The target was FliS, a bacterial chaperone that binds flagellin before its export. Its binding site was an extended, largely helical surface, with aromatic and aliphatic side chains interspersed with charged ones.

Target sequence: MSTQAQLRSRYAREAVTTATPAQLVVMLYDRFLKDLSTAETALGSNDIAASHSSLMHAQEIVRELRSSLDTSIWKEGESLARLYDWVLEELMAANLEKDATHVTNARDVMQPLRDTWAEVTRSGITGEK

The starting binder was a 63-residue, three-helix minibinder: DDEIVDGGLTRRQREILDLFDRFNDKVRESIRNPGSQLLRDFLRFFKSIHGDDDSLRDFLLFI

Computed backbone of the complex, before any changes:
Amino acid sequence: MSTQAQLRSRYAREAVTTATPAQLVVMLYDRFLKDLSTAETALGSNDIAASHSSLMHAQEIVRELRSSLDTSIWKEGESLARLYDWVLEELMAANLEKDATHVTNARDVMQPLRDTWAEVTRSGITGEK
Amino acid sequence: DDEIVDGGLTRRQREILDLFDRFNDKVRESIRNPGSQLLRDFLRFFKSIHGDDDSLRDFLLFI
Repeated sequence: MSTQAQLRSRYAREAVTTATPAQLVVMLYDRFLKDLSTAETALGSNDIAASHSSLMHAQEIVRELRSSLDTSIWKEGESLARLYDWVLEELMAANLEKDATHVTNARDVMQPLRDTWAEVTRSGITGEK
Repeated sequence: DDEIVDGGLTRRQREILDLFDRFNDKVRESIRNPGSQLLRDFLRFFKSIHGDDDSLRDFLLFI
């Protein structure tokens, strides 16, 4: 294995290890959106095993995001919790019905949310360092 | 509420999109108003999501 390959592998792990809390959320959203793309491809090719695996992986990510919320702190946070609960319902329906429309529905909410979190992260208002 | 009611959307889907718009607008409003109570409330909420961020980091390394 080349020294360059060893450095890239270590760098990838170090990026997650050193990420700020806001960066971790964006990274989770990016993995979720990749899972949705994989699921759409699998559903379009009738690859049941791949669609099941990618949809379950996406659900694990949303469950983790949902469990991290404390909605008692800010009333608008309840809206986010309900959005995550709905996304979970859509992903379960996509998997049960093998219908990519539910994947599109989930993406239409989660992509703009990802973009919003990325803006928050870039703004520096969180003071994380 | 799976019945289609508006533009190919169920009533449930319409309600969810309205919640998204409201939430997203509030977050954007908060970051545009430094020093505001809205921003302070958002930051308290945001930091509480990730207060002990080891669980999210461990999850991300695992998944």

All structures and binding outcomes here were computed, and no affinity measurement supports them. In the starting model, binder helix 1 ran past target Trp86, Leu83 and Thr116, helices 1 and 2 both met target Trp74 and Trp117, and helix 3 lay along target Val16, Leu24 and Leu28. Each step mutated the template, meaning the best design up to that point, and was compared with it.

Following Leu19Lys/Lys47Asn in step 1, the binder was predicted to bind far more weakly. Binder Leu19 had rested against target Arg82, while Lys47 had only grazed target Thr126. The variant could not be placed reliably. Repulsion between the new lysine and Arg82 was a plausible cause, although the two mutations were not separated.

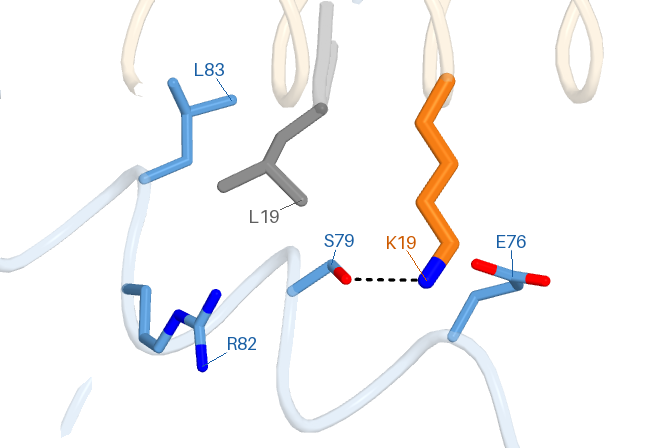
Leu19Lys near target Glu76, Ser79, Arg82 and Leu83, with the old side chain gray, the new one orange and target residues blue. These views use one predicted model apiece and draw its polar contacts as dashes; the text follows the consensus of the predictions, so the two can differ.

With Leu38Phe in step 2, predicted recognition of the target deteriorated sharply. Leu38, on binder helix 2, had been among the side chains gathered around target Trp74, and no dependable complex emerged after the swap. That crowded spot may have lacked room for a rigid ring.

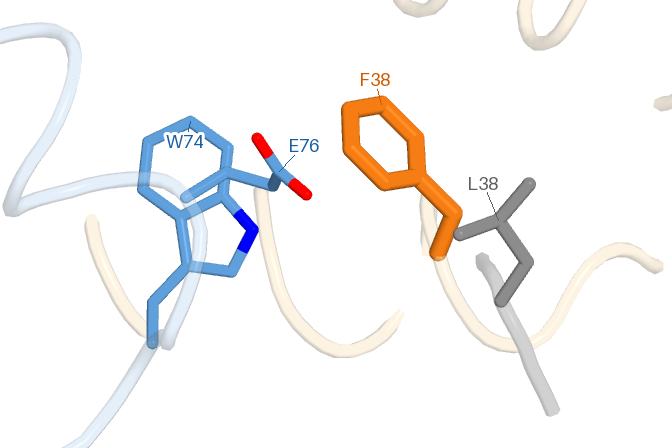
Leu38Phe beside target Trp74 and Glu76.

Computed binding after Lys26Arg, step 3, was weaker. Lys26 on binder helix 1 had lain against target Trp74 and Glu76, and the variant's placement was uncertain. Since the positive charge was preserved, the broader guanidinium group seemed the likelier difficulty.

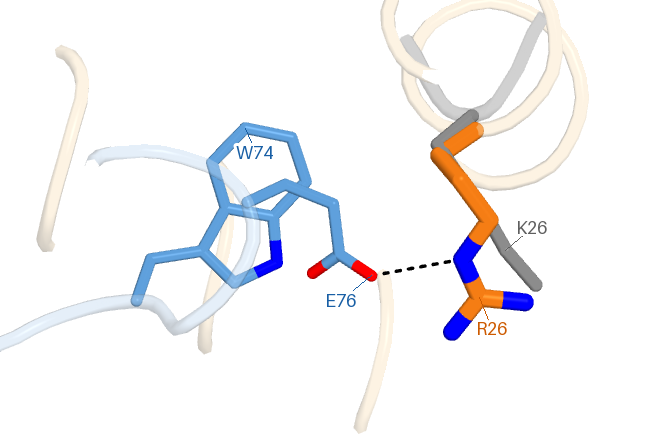
Lys26Arg with target Trp74 and Glu76.

Following Phe59Arg/Leu60Ile in step 4, the binder was expected to bind much more weakly. On binder helix 3, Phe59 had covered target Leu28, Glu60, Ile61 and Glu64. Leu60 had nestled among target Val16, Leu24, Met27 and Leu28, with a backbone hydrogen bond to Arg31. No trustworthy arrangement remained. Either a charge on this largely nonpolar patch or a beta-branched side chain could have spoiled the fit.

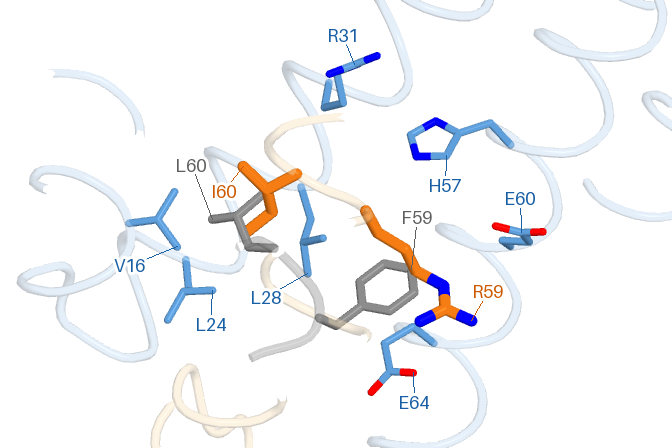
Phe59Arg/Leu60Ile among target Val16, Leu24, Leu28, Arg31, His57, Glu60 and Glu64.

When His50Val was made in step 5, modelled recognition improved, and the variant became the template. His50 on binder helix 2 had touched target Pro21 and Val25. Valine kept Pro21 while binder Phe46 took up Val25, although helix 3 lost some contact with target Glu60 and Glu64. A compact nonpolar residue probably suited this hydrophobic corner better than a polar imidazole.

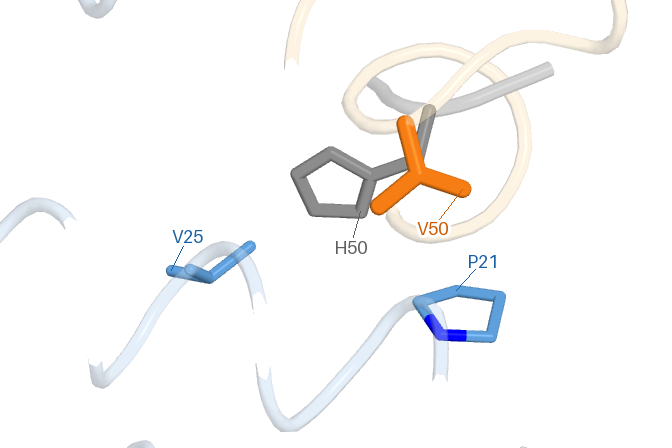
His50Val next to target Pro21 and Val25.

Predicted binding after Phe45Tyr, step 6, was far weaker. Phe45 on binder helix 2 had sat among target Leu69, Trp74, Gly77 and Leu80, but tyrosine retained only Trp74. Binder Lys26, Val27 and Leu38 also came away from that tryptophan, and gains elsewhere, including a salt bridge from Lys26 to target Glu76, did not compensate. The pocket apparently could not accommodate a hydroxyl, which needs both space and a hydrogen-bonding partner.

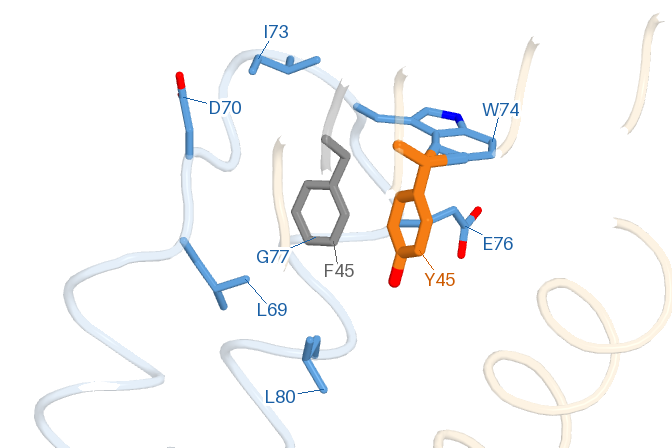
Phe45Tyr amid target Leu69, Trp74, Gly77, Leu80 and their neighbours.

Following Lys47Arg in step 7, the binder was predicted to bind more strongly, and the mutation was carried forward. Neither residue at this helix 2 position held a lasting contact with the target, and binder Phe46 lost touch with target Val25. The contacts did not explain the gain.

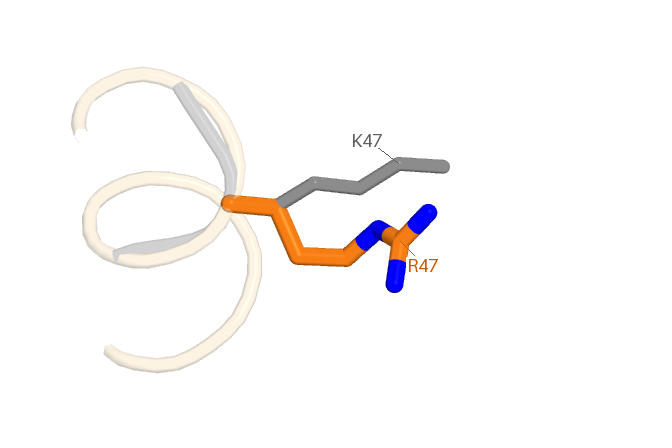
Lys47Arg, with no target residue near enough to draw.

With Phe23Ile/Phe42Tyr in step 8, computed recognition deteriorated greatly. Both binder phenylalanines had contacted target Trp74 and Trp117, with Phe23 also reaching Leu80 and Leu113, and Phe42 reaching Val120 and Ile125. The variant had no well-defined position on the target. Removing one ring or making the other more polar could each have disrupted this hydrophobic cluster.

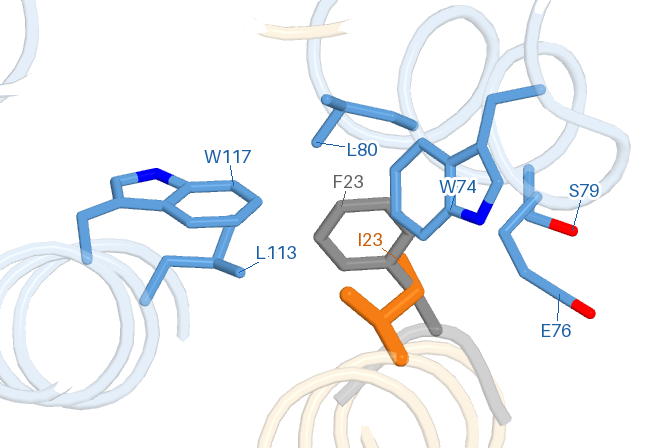
Phe23Ile among target Trp74, Glu76, Ser79, Leu80, Leu113 and Trp117.

Modelled binding after Phe20Ala/Ser30Ala, step 9, was stronger, and both helix 1 mutations entered the template. Binder Phe20 had touched target Leu83, Pro112 and Leu113, whereas alanine kept only Leu83. In exchange, binder Gln13 formed a hydrogen bond to target Asn105, and binder Leu17 and Asn24 reached target Asp108 and Leu113, respectively. Position 30 had no persistent contact before or after. Less bulk may have let the helix settle against the target, and alanine also favors helix formation, but neither mutation could be credited alone.

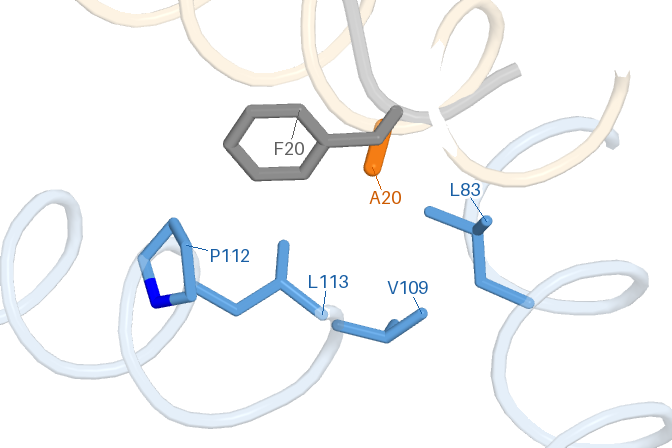
Phe20Ala facing target Leu83, Val109, Pro112 and Leu113.

Following Arg32Lys in step 10, the binder was expected to bind about as strongly as before, so the template stood. The salt bridge from this helix 1 position to target Glu119 disappeared. It may have been dispensable because binder Arg28 also paired with that glutamate.

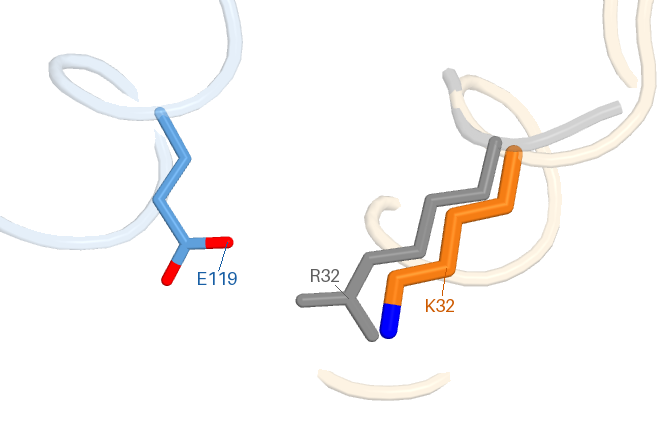
Arg32Lys and target Glu119.

When Ile63His was made in step 11, predicted recognition continued essentially unaltered, and isoleucine was retained. The binder's terminal residue traded packing against target His57 for a backbone hydrogen bond to it, while binder Leu56 and Phe59 regained target Glu64 and Glu60, respectively. These exchanges seemed to carry little net value.

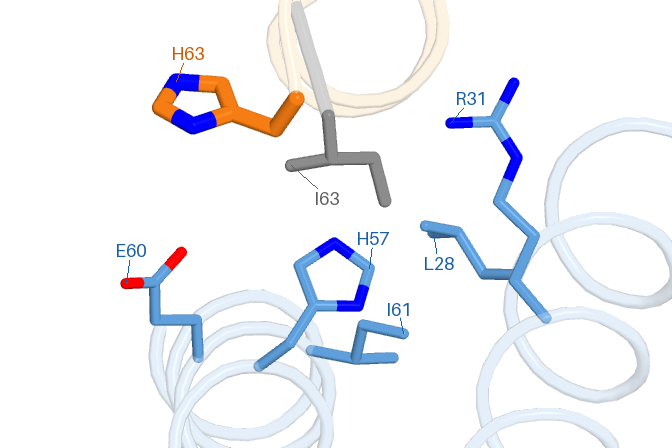
Ile63His near target Leu28, Arg31, His57, Glu60 and Ile61.

Computed binding after Arg28Asn/Phe45Pro, step 12, was far weaker. Binder Arg28 had supplied a hydrogen bond to target Thr116 and a salt bridge to Glu119, and binder Phe45 had filled the pocket beside target Trp74. No reliable complex was obtained. Proline removed the ring and probably distorted helix 2, although losing the arginine may also have contributed.

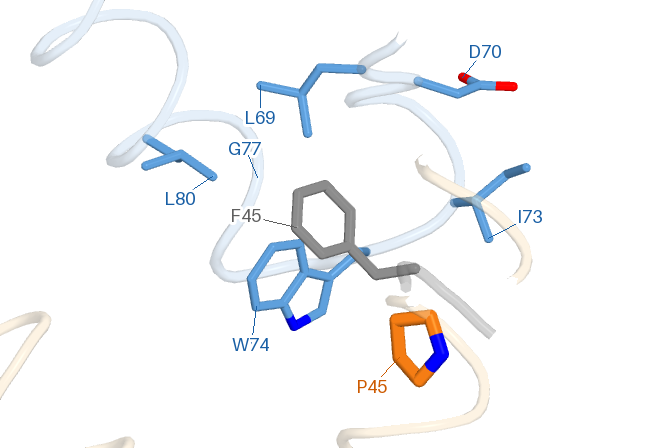
Phe45Pro with target Leu69, Asp70, Ile73, Trp74, Gly77 and Leu80.

Following Arg47Asp in step 13, the binder was predicted to bind about as well as the template, which kept arginine. Binder Arg47 had merely brushed target Thr126, and aspartate found no stable partner. Tolerance of the reversal suggested that positive charge was not what mattered here.

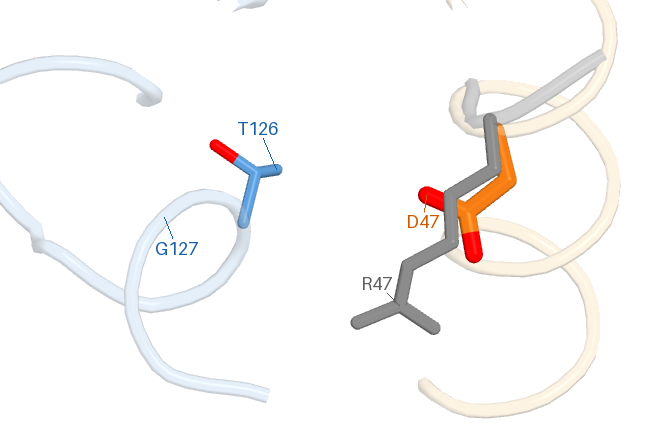
Arg47Asp near target Thr126 and Gly127.

With Asn24Ser/Ile49Ser in step 14, modelled recognition stayed much the same, and the pair was not adopted. Binder Ser24 preserved the hydrogen bond to target Thr116 but lost Leu113. Ser49 on helix 2 still touched target Leu69 and added backbone-mediated hydrogen bonds with Ser68 and Asp70. Binder Ser48 also bonded to Asp70, while Phe45 lost target Leu80. New polar contacts may have balanced the reduced packing.

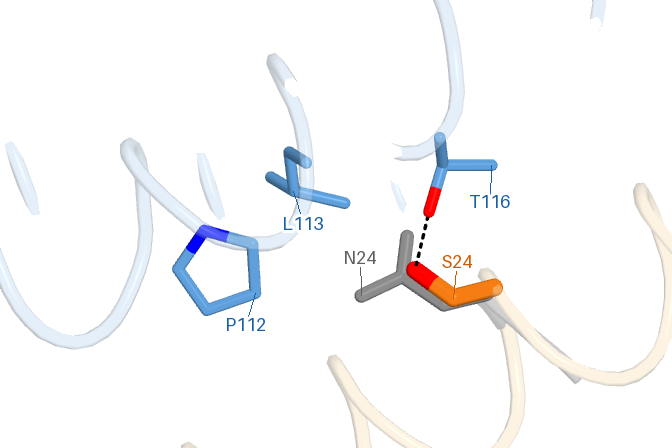
Asn24Ser beside target Pro112, Leu113 and Thr116.

Predicted binding after Asp41Ile, step 15, was about the same, leaving the template unchanged. Both residues at this helix 2 position leaned on target Trp74. Extra hydrophobicity brought no evident benefit, perhaps because the position remained partly exposed to water.

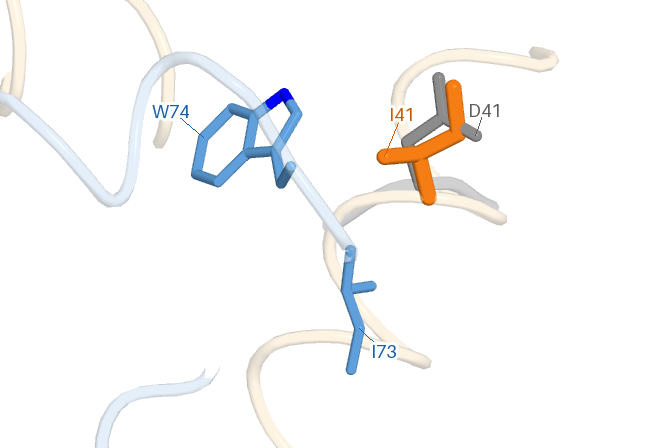
Asp41Ile alongside target Ile73 and Trp74.

Following Leu19Glu in step 16, the binder was expected to bind roughly as before, and leucine stayed. Binder Leu19 had contacted target Ser79, Arg82 and Leu83. Glutamate remained against Ser79 and Leu83, hydrogen-bonded to the serine and formed a salt bridge with Arg82. The cost of stripping water from a carboxylate may have cancelled those gains. Its tolerance fitted, without proving, the repulsion suspected for lysine in step 1.

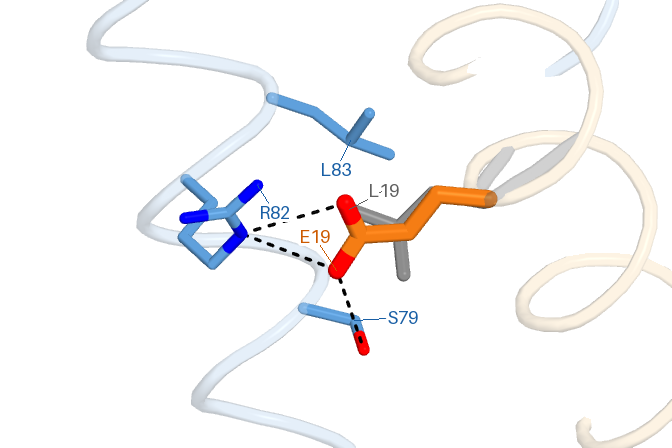
Leu19Glu against target Ser79, Arg82 and Leu83.

When Phe46Leu was made in step 17, computed recognition was largely unaltered, and the template was kept. On binder helix 2, leucine maintained contact with target Pro21, Ala22, Trp117 and Thr126 but missed Val25. Binder Val50 and Phe59 picked up target Leu24 and Glu60, respectively. Nonpolar bulk appeared sufficient here without an aromatic ring.

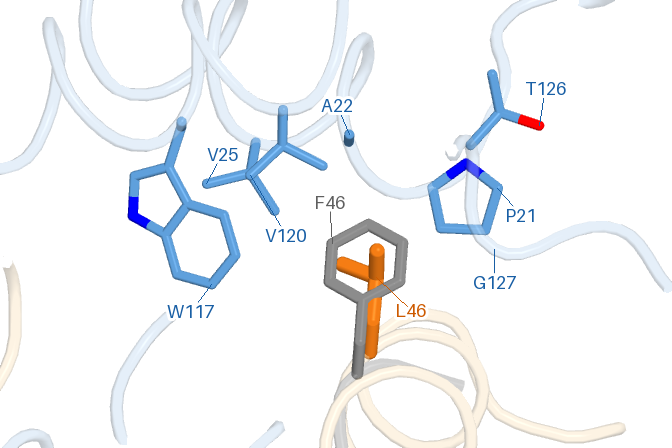
Phe46Leu among target Pro21, Ala22, Val25, Trp117, Thr126 and their neighbours.

Modelled binding after Ala20Trp/Ile63Val, step 18, was far weaker. Binder Trp20 kept target Leu83 and recovered Pro112 and Leu113. However, binder Leu17 lost target Asp108, and binder Asn24 lost its packing against target Leu113 and Thr116. Val63 touched target His57 as isoleucine had. This partial reversal of step 9 suggested that bulk at position 20 propped helix 1 away, although the valine's share was not isolated.

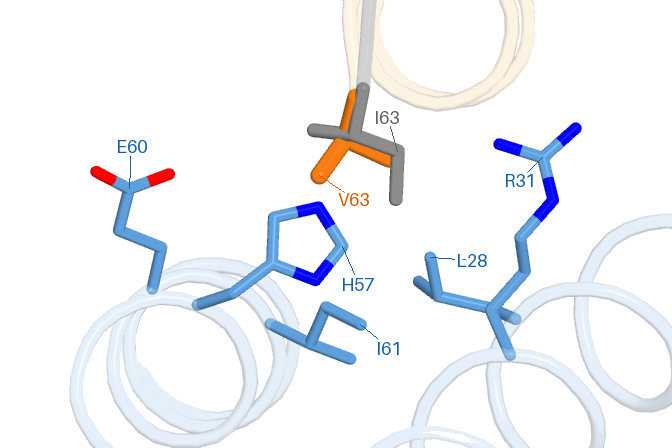
Ile63Val near target Leu28, Arg31, His57, Glu60 and Ile61.

Following Leu56Gln in step 19, the binder was predicted to bind more weakly. Leu56 on binder helix 3 had rested on target Leu28, whereas glutamine made no sustained contact. Its polar amide was presumably a poor partner for that nonpolar surface.

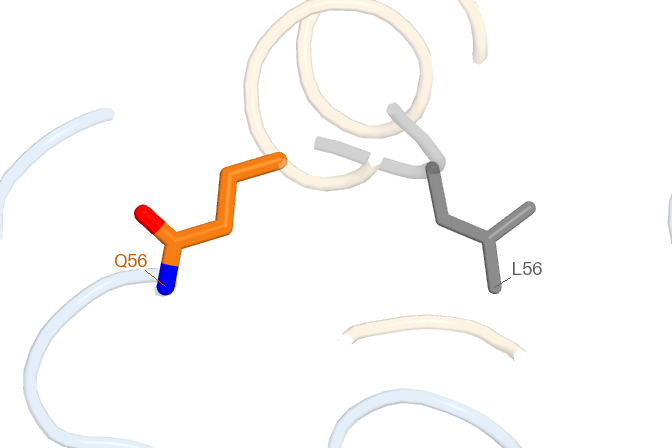
Leu56Gln, with the old binder laid onto the new pose and no target residue close enough to draw.

The best design overall was the template from step 9, carrying Phe20Ala/Ser30Ala/Lys47Arg/His50Val. It ranked far above the start in predicted binding, and its interface was modelled with confidence.

Final sequence: DDEIVDGGLTRRQREILDLADRFNDKVREAIRNPGSQLLRDFLRFFRSIVGDDDSLRDFLLFI

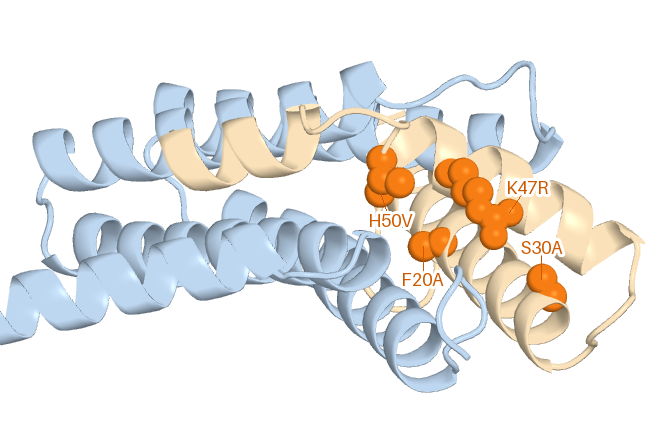
The whole final complex, with the target pale blue, the binder pale orange and side chains that differ from the start as orange spheres.

The predictions favored a closely fitted hydrophobic core around target Trp74 and Trp117, with phenylalanine at binder position 45, leucine at 38 and lysine alongside at 26. Position 46 accepted phenylalanine or leucine, valine outdid histidine at 50, and leucine outdid glutamine at 56. Paired mutations gave less direct support for keeping Phe23, Phe42, Phe59 and Leu60, and for a small residue at 20. There was latitude in the substitutions tried at binder positions 24, 32, 41 and 49, and for glutamate at 19, aspartate in place of arginine at 47 and histidine at 63, but extra hydrogen bonds or salt bridges did not by themselves ensure stronger predicted binding. The models argued against added bulk or hydroxyl groups in the Trp74 cluster and polar residues on the nonpolar face of helix 3 and, more tentatively, against proline in helix 2, a large ring at 20 and a positive charge facing target Arg82.